# Shaping a minibinder against PetP

The target is the HTH-type transcriptional regulator PetP, from Alphaproteobacteria: MSQTPPVPRSSHIPSLFLREDELKRGAELIMRSYAALGDAIDGVLAAKGLGRAHYRALLMIARNRELSLTDLQHLLRVRKQSLARIIRDLNAQNLITTRPAGRDRRLRLVALTESGLALESALFNAIRERMANAYRRAGPVAVGGFWDVLTALAGEDPISHE

We begin with this 65-residue minibinder: SLEEEADRLLNAWMEAKDVGAPKEETDRLFNLYEKAQRAANGGEDEYEDYLEIYGNSSSSFFSWF

The predicted pose of the binder on its target:
Amino acid sequence: MSQTPPVPRSSHIPSLFLREDELKRGAELIMRSYAALGDAIDGVLAAKGLGRAHYRALLMIARNRELSLTDLQHLLRVRKQSLARIIRDLNAQNLITTRPAGRDRRLRLVALTESGLALESALFNAIRERMANAYRRAGPVAVGGFWDVLTALAGEDPISHE
Amino acid sequence: SLEEEADRLLNAWMEAKDVGAPKEETDRLFNLYEKAQRAANGGEDEYEDYLEIYGNSSSSFFSWF
């Protein structure tokens, strides 16, 4: 392995997987994978008049039993007005419910309805074989490493450690 | 402030949903919220909200999923 002249990255000592080109390769693969999965779900979304942010909301709500709307906004990385419209749209199709969380009426929890669970399942089915085929080709060691790297990259989610 | 009024209206809409208020009332409250939020935003173009909800990933590389 040849070393190139120092790149202006203060205090880094290169390792096999910490070279600049390896880091860029990983970032590119994540972006390409995200786009490909989004393309797979767009057909199901369009049939319901929904967008990818609606799907991201359904996914986060399905994965988190005690999810607040504030935490959902942070997970989605959307402005407050976009969150409000997403919630209105999902509620209008009876895909979600909300309820106050105790005494603080500004803190609200959100959950999927039966119809919301069915739609989230249909959206996942649009990508299920793509994910399964990738896992089969990669094998269990690679899948475990994939989960470890993506977990580390996603960072600590405020709602995940509760 | 304008943002505080928008927040108040959004909470009112959610409270109406909590008690099962009629669709006409909840729609009215949401419309009031949207007008107040637009005023708080200085009349910003609603196209940004559309892109945020329906736009593909190529328009925002930092969006999750």
């Amino acid at each position: 392995m040849s070393q190139t002249p120092p790149v202006p990255r203060s205090s880094h000592i290169p390792s096999l997987f910490l070279r600049e080109d390896e880091l860029k390769r990983g970032a590119e693969l994540i972006m390409r994978s995200y786009a490909a999965l989004g393309d797979a779900i767009d057909g199901v979304l369009a049939a319901k008049g929904l967008g990818r942010a609606h799907y991201r909301a359904l996914l986060m709500i399905a994965r988190n039993r005690e999810l607040s709307l504030t935490d959902l906004q942070h997970l989605l990385r959307v402005r407050k007005q976009s969150l409000a419209r997403i919630i209105r749209d999902l509620n209008a199709q009876n895909l979600i419910t909300t309820r106050p969380a105790g005494r603080d009426r500004r803190l609200r929890l959100v959950a999927l309805t039966e119809s919301g669970l069915a739609l989230e399942s249909a959206l996942f089915n649009a990508i299920r074989e793509r994910m399964a085929n990738a896992y089969r080709r990669a094998g269990p060691v690679a899948v475990g490493g994939f989960w470890d790297v993506l977990t580390a990259l996603a960072g600590e989610d405020p709602i995940s450690h509760e | 402030s304008l943002e505080e009024e928008a927040d108040r209206l959004l909470n009112a809409w959610m409270e109406a949903k909590d008690v099962g208020a009629p669709k006409e009332e909840t729609d009215r409250l949401f419309n009031l919220y949207e007008k107040a939020q637009r005023a708080a935003n200085g009349g910003e173009d609603e196209y940004e909200d559309y892109l945020e909800i329906y736009g593909n990933s190529s328009s925002s590389f930092f969006s999750w999923f």

The site centers on the target helix running from Lys80 to Asn91. It is rich in positive charge, with Arg79 just before the helix, Lys80, Arg85 and Arg88 along it, and Arg108 on a nearby strand. Among these charges lie nonpolar residues such as Leu69, Ala84 and Ile87. The binder meets this surface with three helices, followed by a tail.

Every structure and every change in binding we discuss is a prediction, and none is a measurement. Each step mutates the parent sequence, meaning the best design so far, and is compared with it. Mutated residues always belong to the binder.

## 1. Position 65

We start with tryptophan in place of Phe65, the last residue of the tail, which has no lasting contact with PetP. Computed binding is essentially unchanged, so we keep the parent sequence. Tryptophan finds no partner either, and presumably a larger ring has little to offer this far from the interface.

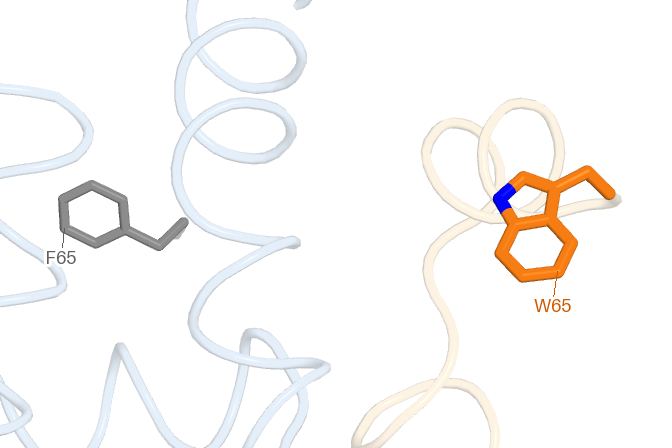
Tryptophan in place of Phe65, with the old binder overlaid on the new pose and no target residue near enough to draw; close-ups show old side chains gray, new ones orange and target residues blue. Dashes in these pictures mark polar contacts in a single prediction; the text follows the consensus of the predictions, so the two can differ.

## 2. Position 14

Now we try phenylalanine in place of Met14, which lies in the first helix against the target's Leu69 and Arg108. The mutation is predicted to stabilize the complex and enters the parent sequence. The ring keeps both contacts and adds PetP's Ile87 and Thr98. A broad, rigid side chain probably fills this partly nonpolar patch better than slender methionine.

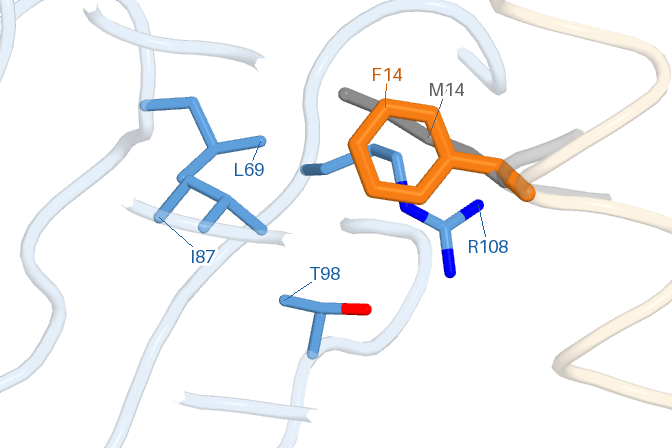
Phenylalanine in place of Met14, with target residues Leu69, Ile87, Thr98 and Arg108.

## 3. Positions 17 and 52

Here we put methionine in place of Lys17 and phenylalanine in place of Glu52. The lysine hydrogen-bonds to the target's Asn91. The glutamate touches Val78, forms a salt bridge with Arg79, and hydrogen-bonds to Ser82 and the Arg79 backbone.

By the score the pair is about level with the parent sequence, which stays. Met17 rests against Asn91, while Phe52 only grazes the target's Ala53. The contacts do not explain why losing so many polar bonds costs so little.

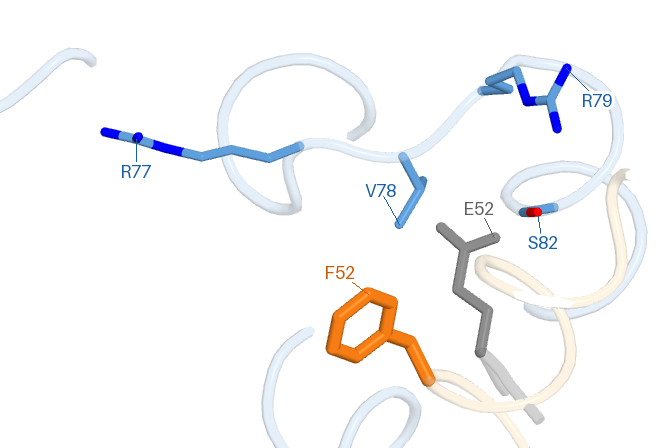
Phenylalanine in place of Glu52, with target residues Arg77, Val78, Arg79 and Ser82.

## 4. Positions 34 and 61

Next come isoleucine in place of Glu34, a second-helix residue salt-bridged to the target's Arg85, and leucine in place of Phe61, a tail residue that touches the target's Met31. Computed binding goes up, and both mutations are carried forward.

Ile34 lies against Arg85, while Leu61 has no stable contact. Arginine has a hydrocarbon stem beneath its charged tip, and covering it may be worth more than an exposed salt bridge. Still, we cannot divide the credit between the two mutations.

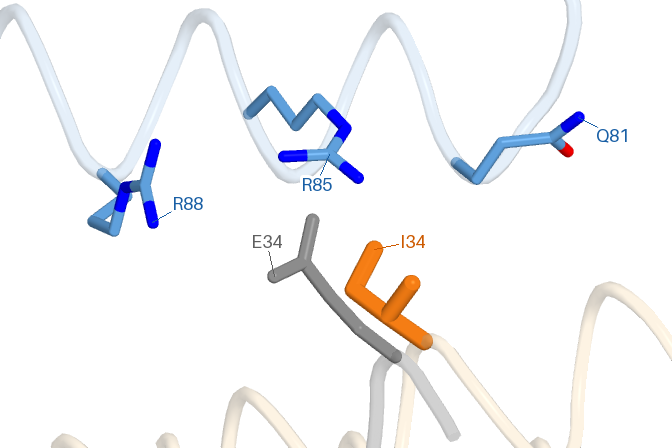
Isoleucine in place of Glu34, with target residues Gln81, Arg85 and Arg88.

## 5. Position 30

Consider methionine in place of Phe30, whose ring spans Ala84, Arg85 and Arg88 on the target's central helix. The variant is far inferior by the score, and we set it aside. Methionine holds only Arg88, and the binder's Asp7 loses its salt bridge to Lys80. A nonpolar chain is apparently not enough here; the flat ring seems necessary to cover all three residues.

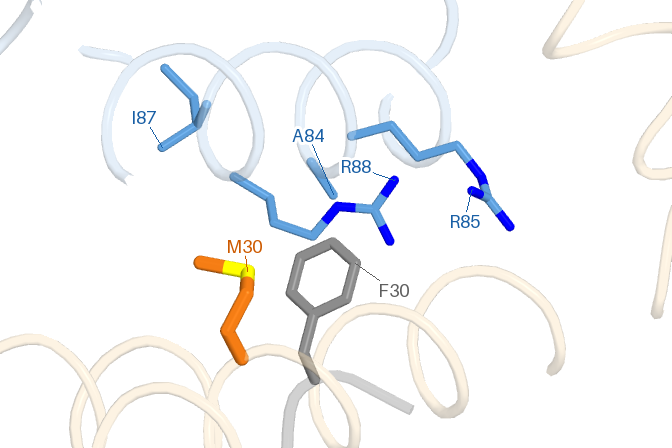
Methionine in place of Phe30, with target residues Ala84, Arg85, Ile87 and Arg88.

## 6. Positions 53 and 62

We introduce threonine in place of Ile53 and tyrosine in place of Phe62. Ile53, in the third helix, nestles against the target's Ser82, Arg85 and Ile86 and makes a backbone hydrogen bond with Ala53. Phe62 has no regular partner.

Together they are predicted to destabilize the complex, so neither is kept. Thr53 merely brushes its surroundings and the backbone bond is gone, while Tyr62 remains unengaged. The smaller, more polar threonine is the likelier cause, though it is not tested alone.

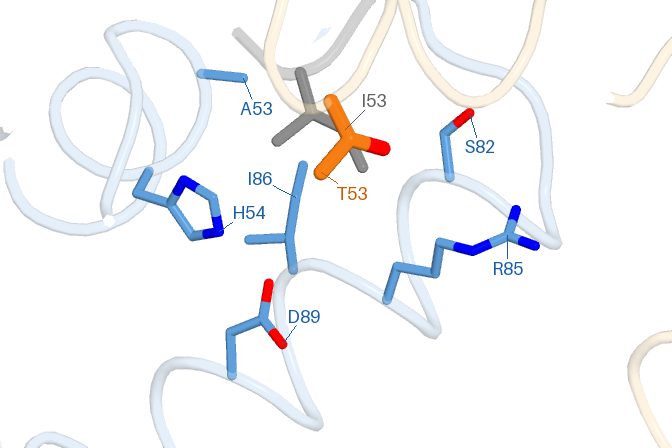
Threonine in place of Ile53, with target residues Ala53, His54, Ser82, Arg85, Ile86 and Asp89.

## 7. Position 64

What about glutamate in place of Trp64, a tail residue with no sustained hold on the target? Computed binding hardly moves, and the parent sequence stands. The glutamate makes no lasting contact either, which suggests that negative charge gains little without a partner nearby, even against a basic site.

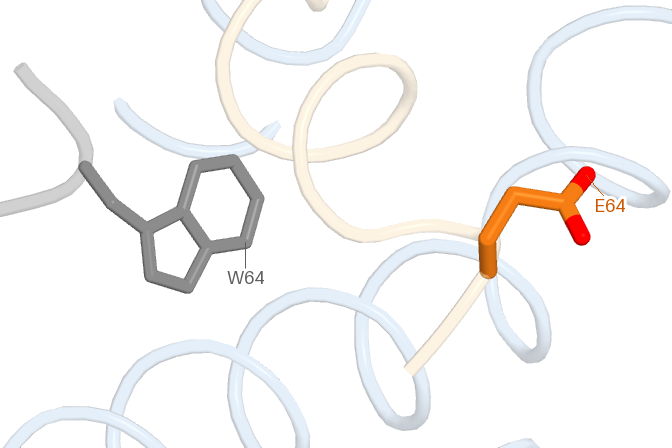
Glutamate in place of Trp64, with the old binder overlaid on the new pose and no target residue near enough to draw.

## 8. Position 34

This step puts valine in place of Ile34, shortening by one carbon the side chain that leans on the target's Arg85. Computed binding drops sharply, so isoleucine stays. Valine scarcely reaches the arginine, and the neighboring Tyr33 loses contact with PetP's Gln81. Reach appears to matter here as well as nonpolar character.

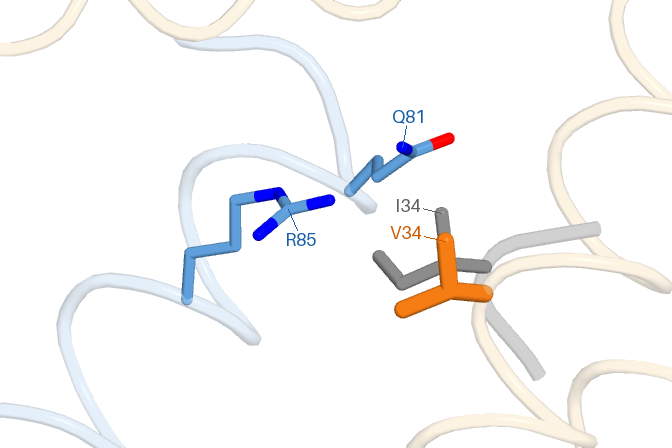
Valine in place of Ile34, with target residues Gln81 and Arg85.

## 9. Positions 17 and 33

We now have alanine in place of Lys17 and phenylalanine in place of Tyr33. In the current parent sequence, the lysine only skims the target's Asn91, and the tyrosine sits against Gln81 and Ala84.

This design is inferior by the score and is dropped. Ala17 loses touch with the target, while Phe33 keeps both contacts and adds Lys80. These changes offer no clear explanation, and either mutation could be responsible.

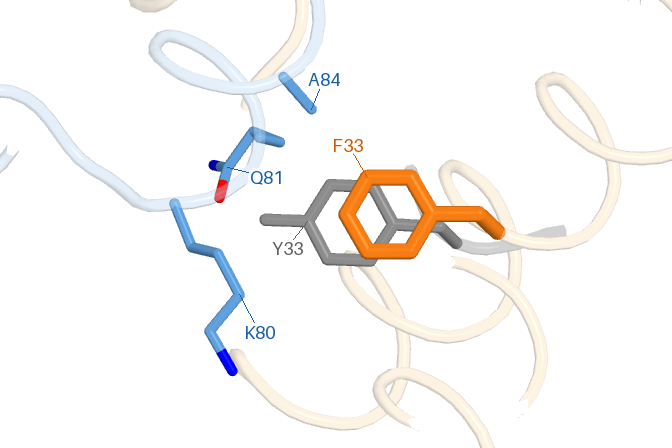
Phenylalanine in place of Tyr33, with target residues Lys80, Gln81 and Ala84.

## 10. Positions 30 and 62

Take aspartate in place of Phe30, the ring over the target's Ala84, Arg85 and Arg88, together with leucine in place of the unengaged Phe62. The prediction is a strongly destabilized complex, and we retain neither.

Asp30 forms a salt bridge with Arg88 but gives up Ala84 and Arg85, and Leu62 finds no partner. Since methionine alone also does badly at position 30, the missing ring is the probable cause, and a matching charge does not seem to replace it.

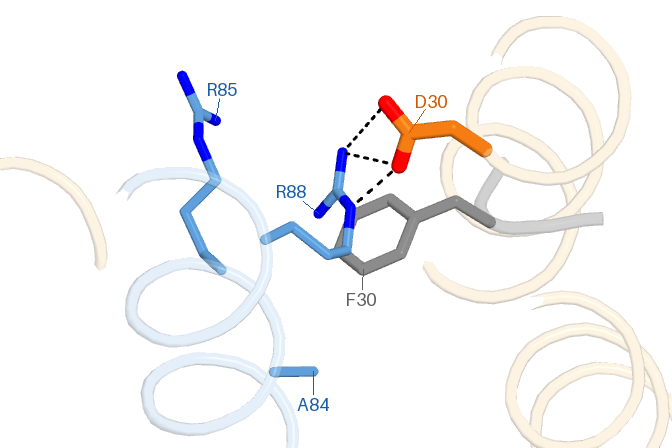
Aspartate in place of Phe30, with target residues Ala84, Arg85 and Arg88.

## 11. Positions 48 and 54

In the third helix we try glutamine in place of Glu48 and threonine in place of Tyr54. Glu48 holds the target's Arg79 through a salt bridge and a backbone hydrogen bond. Tyr54 lies along Leu50, Gly51 and His54 and hydrogen-bonds to the Gly49 backbone.

Computed binding goes down a long way, leaving the parent sequence as it is. Gln48 still touches Arg79 but lacks both bonds, and Thr54 makes only glancing contact with Arg52. Either loss, or both, could account for the fall.

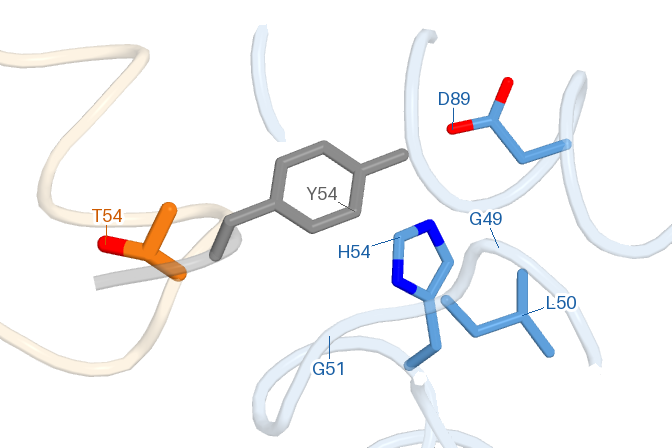
Threonine in place of Tyr54, with target residues Gly49, Leu50, Gly51, His54 and Asp89.

## 12. Position 13

Back in the first helix, we put isoleucine in place of Trp13, which rests on the target's Arg88. The result is much inferior by the score, so tryptophan remains. Isoleucine makes no persistent contact. Broad aromatic rings pair well with arginine, and a compact branched chain probably cannot cross the same gap.

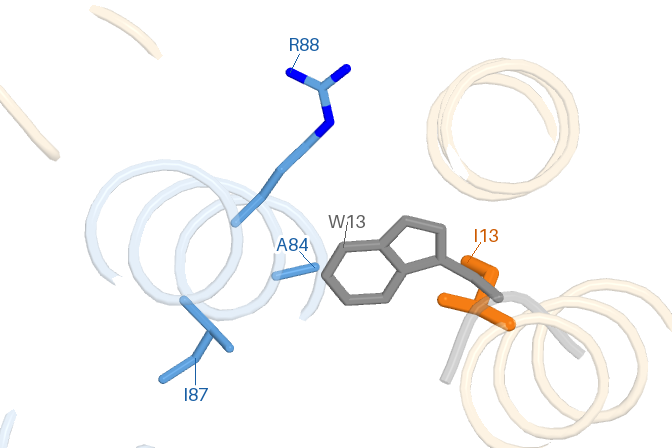
Isoleucine in place of Trp13, with target residues Ala84, Ile87 and Arg88.

## 13. Position 54

Here the only mutation is serine in place of Tyr54, the residue that covers the target's Gly49 to Gly51 and His54. It is predicted to destabilize the complex and is not adopted. Serine just brushes Leu50 and Gly51, and the binder shifts its pose. Like threonine, it offers a hydroxyl without the ring, so tyrosine's length and flat surface are likely what count.

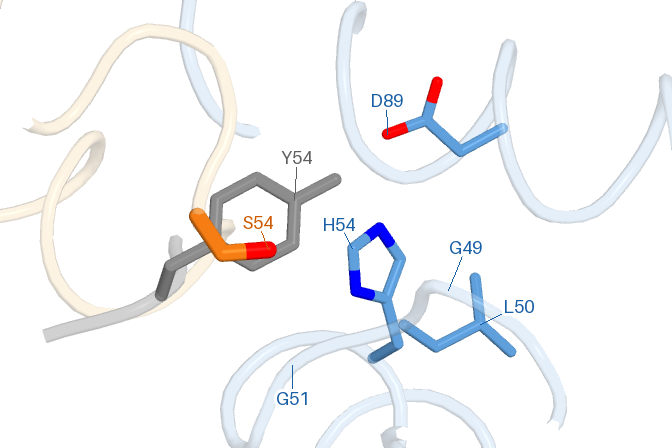
Serine in place of Tyr54, with target residues Gly49, Leu50, Gly51, His54 and Asp89.

## 14. Position 49

Now comes isoleucine in place of Asp49, a third-helix residue that forms a salt bridge with the target's Arg79 and both touches and hydrogen-bonds to Gln81. The variant is superior by the score and becomes the parent sequence.

Ile49 lies against both residues, and the binder's Glu44 gains a hydrogen bond to Gln81. With several binder glutamates already around Arg79, nonpolar cover may be worth more than another negative charge.

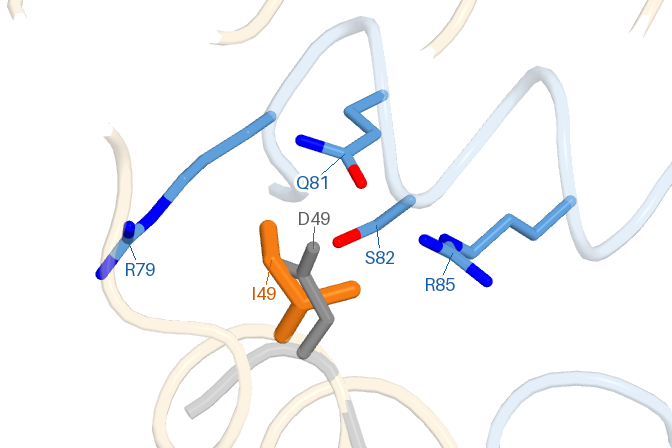
Isoleucine in place of Asp49, with target residues Arg79, Gln81, Ser82 and Arg85.

## 15. Position 49

We follow with alanine in place of Ile49, trimming the side chain that meets the target's Arg79 and Gln81. Computed binding falls steeply, and we keep isoleucine. Alanine makes only faint contacts, and the bond from Glu44 to Gln81 disappears. Isoleucine's advantage therefore seems to depend on filling space, beyond simply removing a charge.

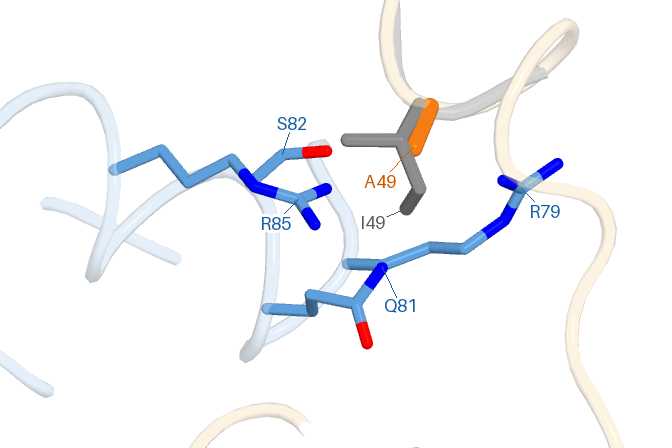
Alanine in place of Ile49, with target residues Arg79, Gln81, Ser82 and Arg85.

## 16. Positions 3 and 60

We put asparagine in place of Glu3, which is salt-bridged to the target's Lys80, and alanine in place of Ser60, which has a backbone hydrogen bond with the target's Tyr34. The predicted stability of the complex is much the same, and the parent sequence is retained. Neither new residue keeps a contact, suggesting that these outlying bonds contribute little.

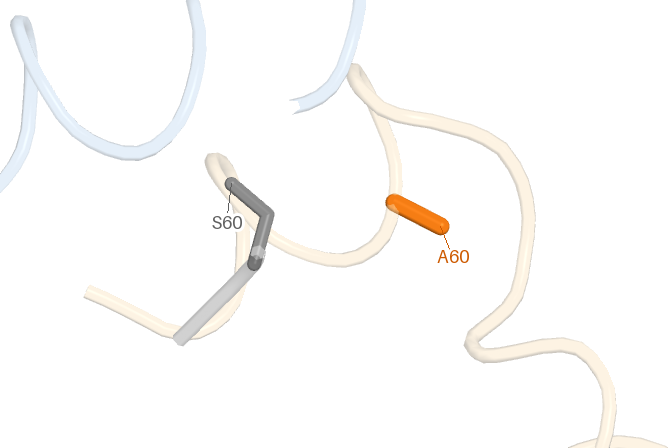
Alanine in place of Ser60, with the old binder overlaid on the new pose and no target residue near enough to draw.

## What PetP asks of a binder

The best design is the one from step 14: SLEEEADRLLNAWFEAKDVGAPKEETDRLFNLYIKAQRAANGGEDEYEIYLEIYGNSSSSLFSWF

It carries Phe14, Ile34, Ile49 and Leu61. It is far superior to the starting design by the score, and its interface is predicted with confidence.

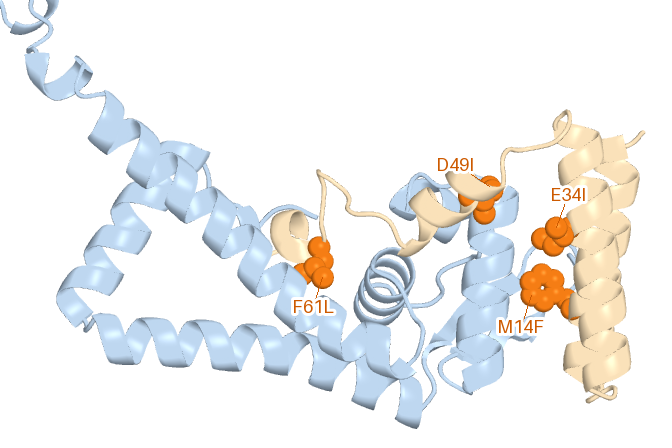
The whole final complex, with the target pale blue, the binder pale orange and the side chains that differ from the start as orange spheres.

Although this site is positively charged, the predictions favor covering it with sizeable aromatic and nonpolar side chains. They favor rings at four binder positions: Trp13 on the target's Arg88, Phe14 in the patch around Leu69 and Ile87, Phe30 across Ala84, Arg85 and Arg88, and Tyr54 along Leu50, Gly51 and His54. They also favor isoleucine at 34 against Arg85, at 49 against Arg79 and Gln81, and probably at 53 against Ser82, Arg85 and Ile86.

Acidic binder residues pair with the target's Arg79, Lys80, Arg85 and Arg108 in the model, but some of these salt bridges appear dispensable, and changes at the tip of the tail make little computed difference. What the predictions advise against is shrinking the central side chains, or trading their rings for a flexible chain, a small hydroxyl or a charge.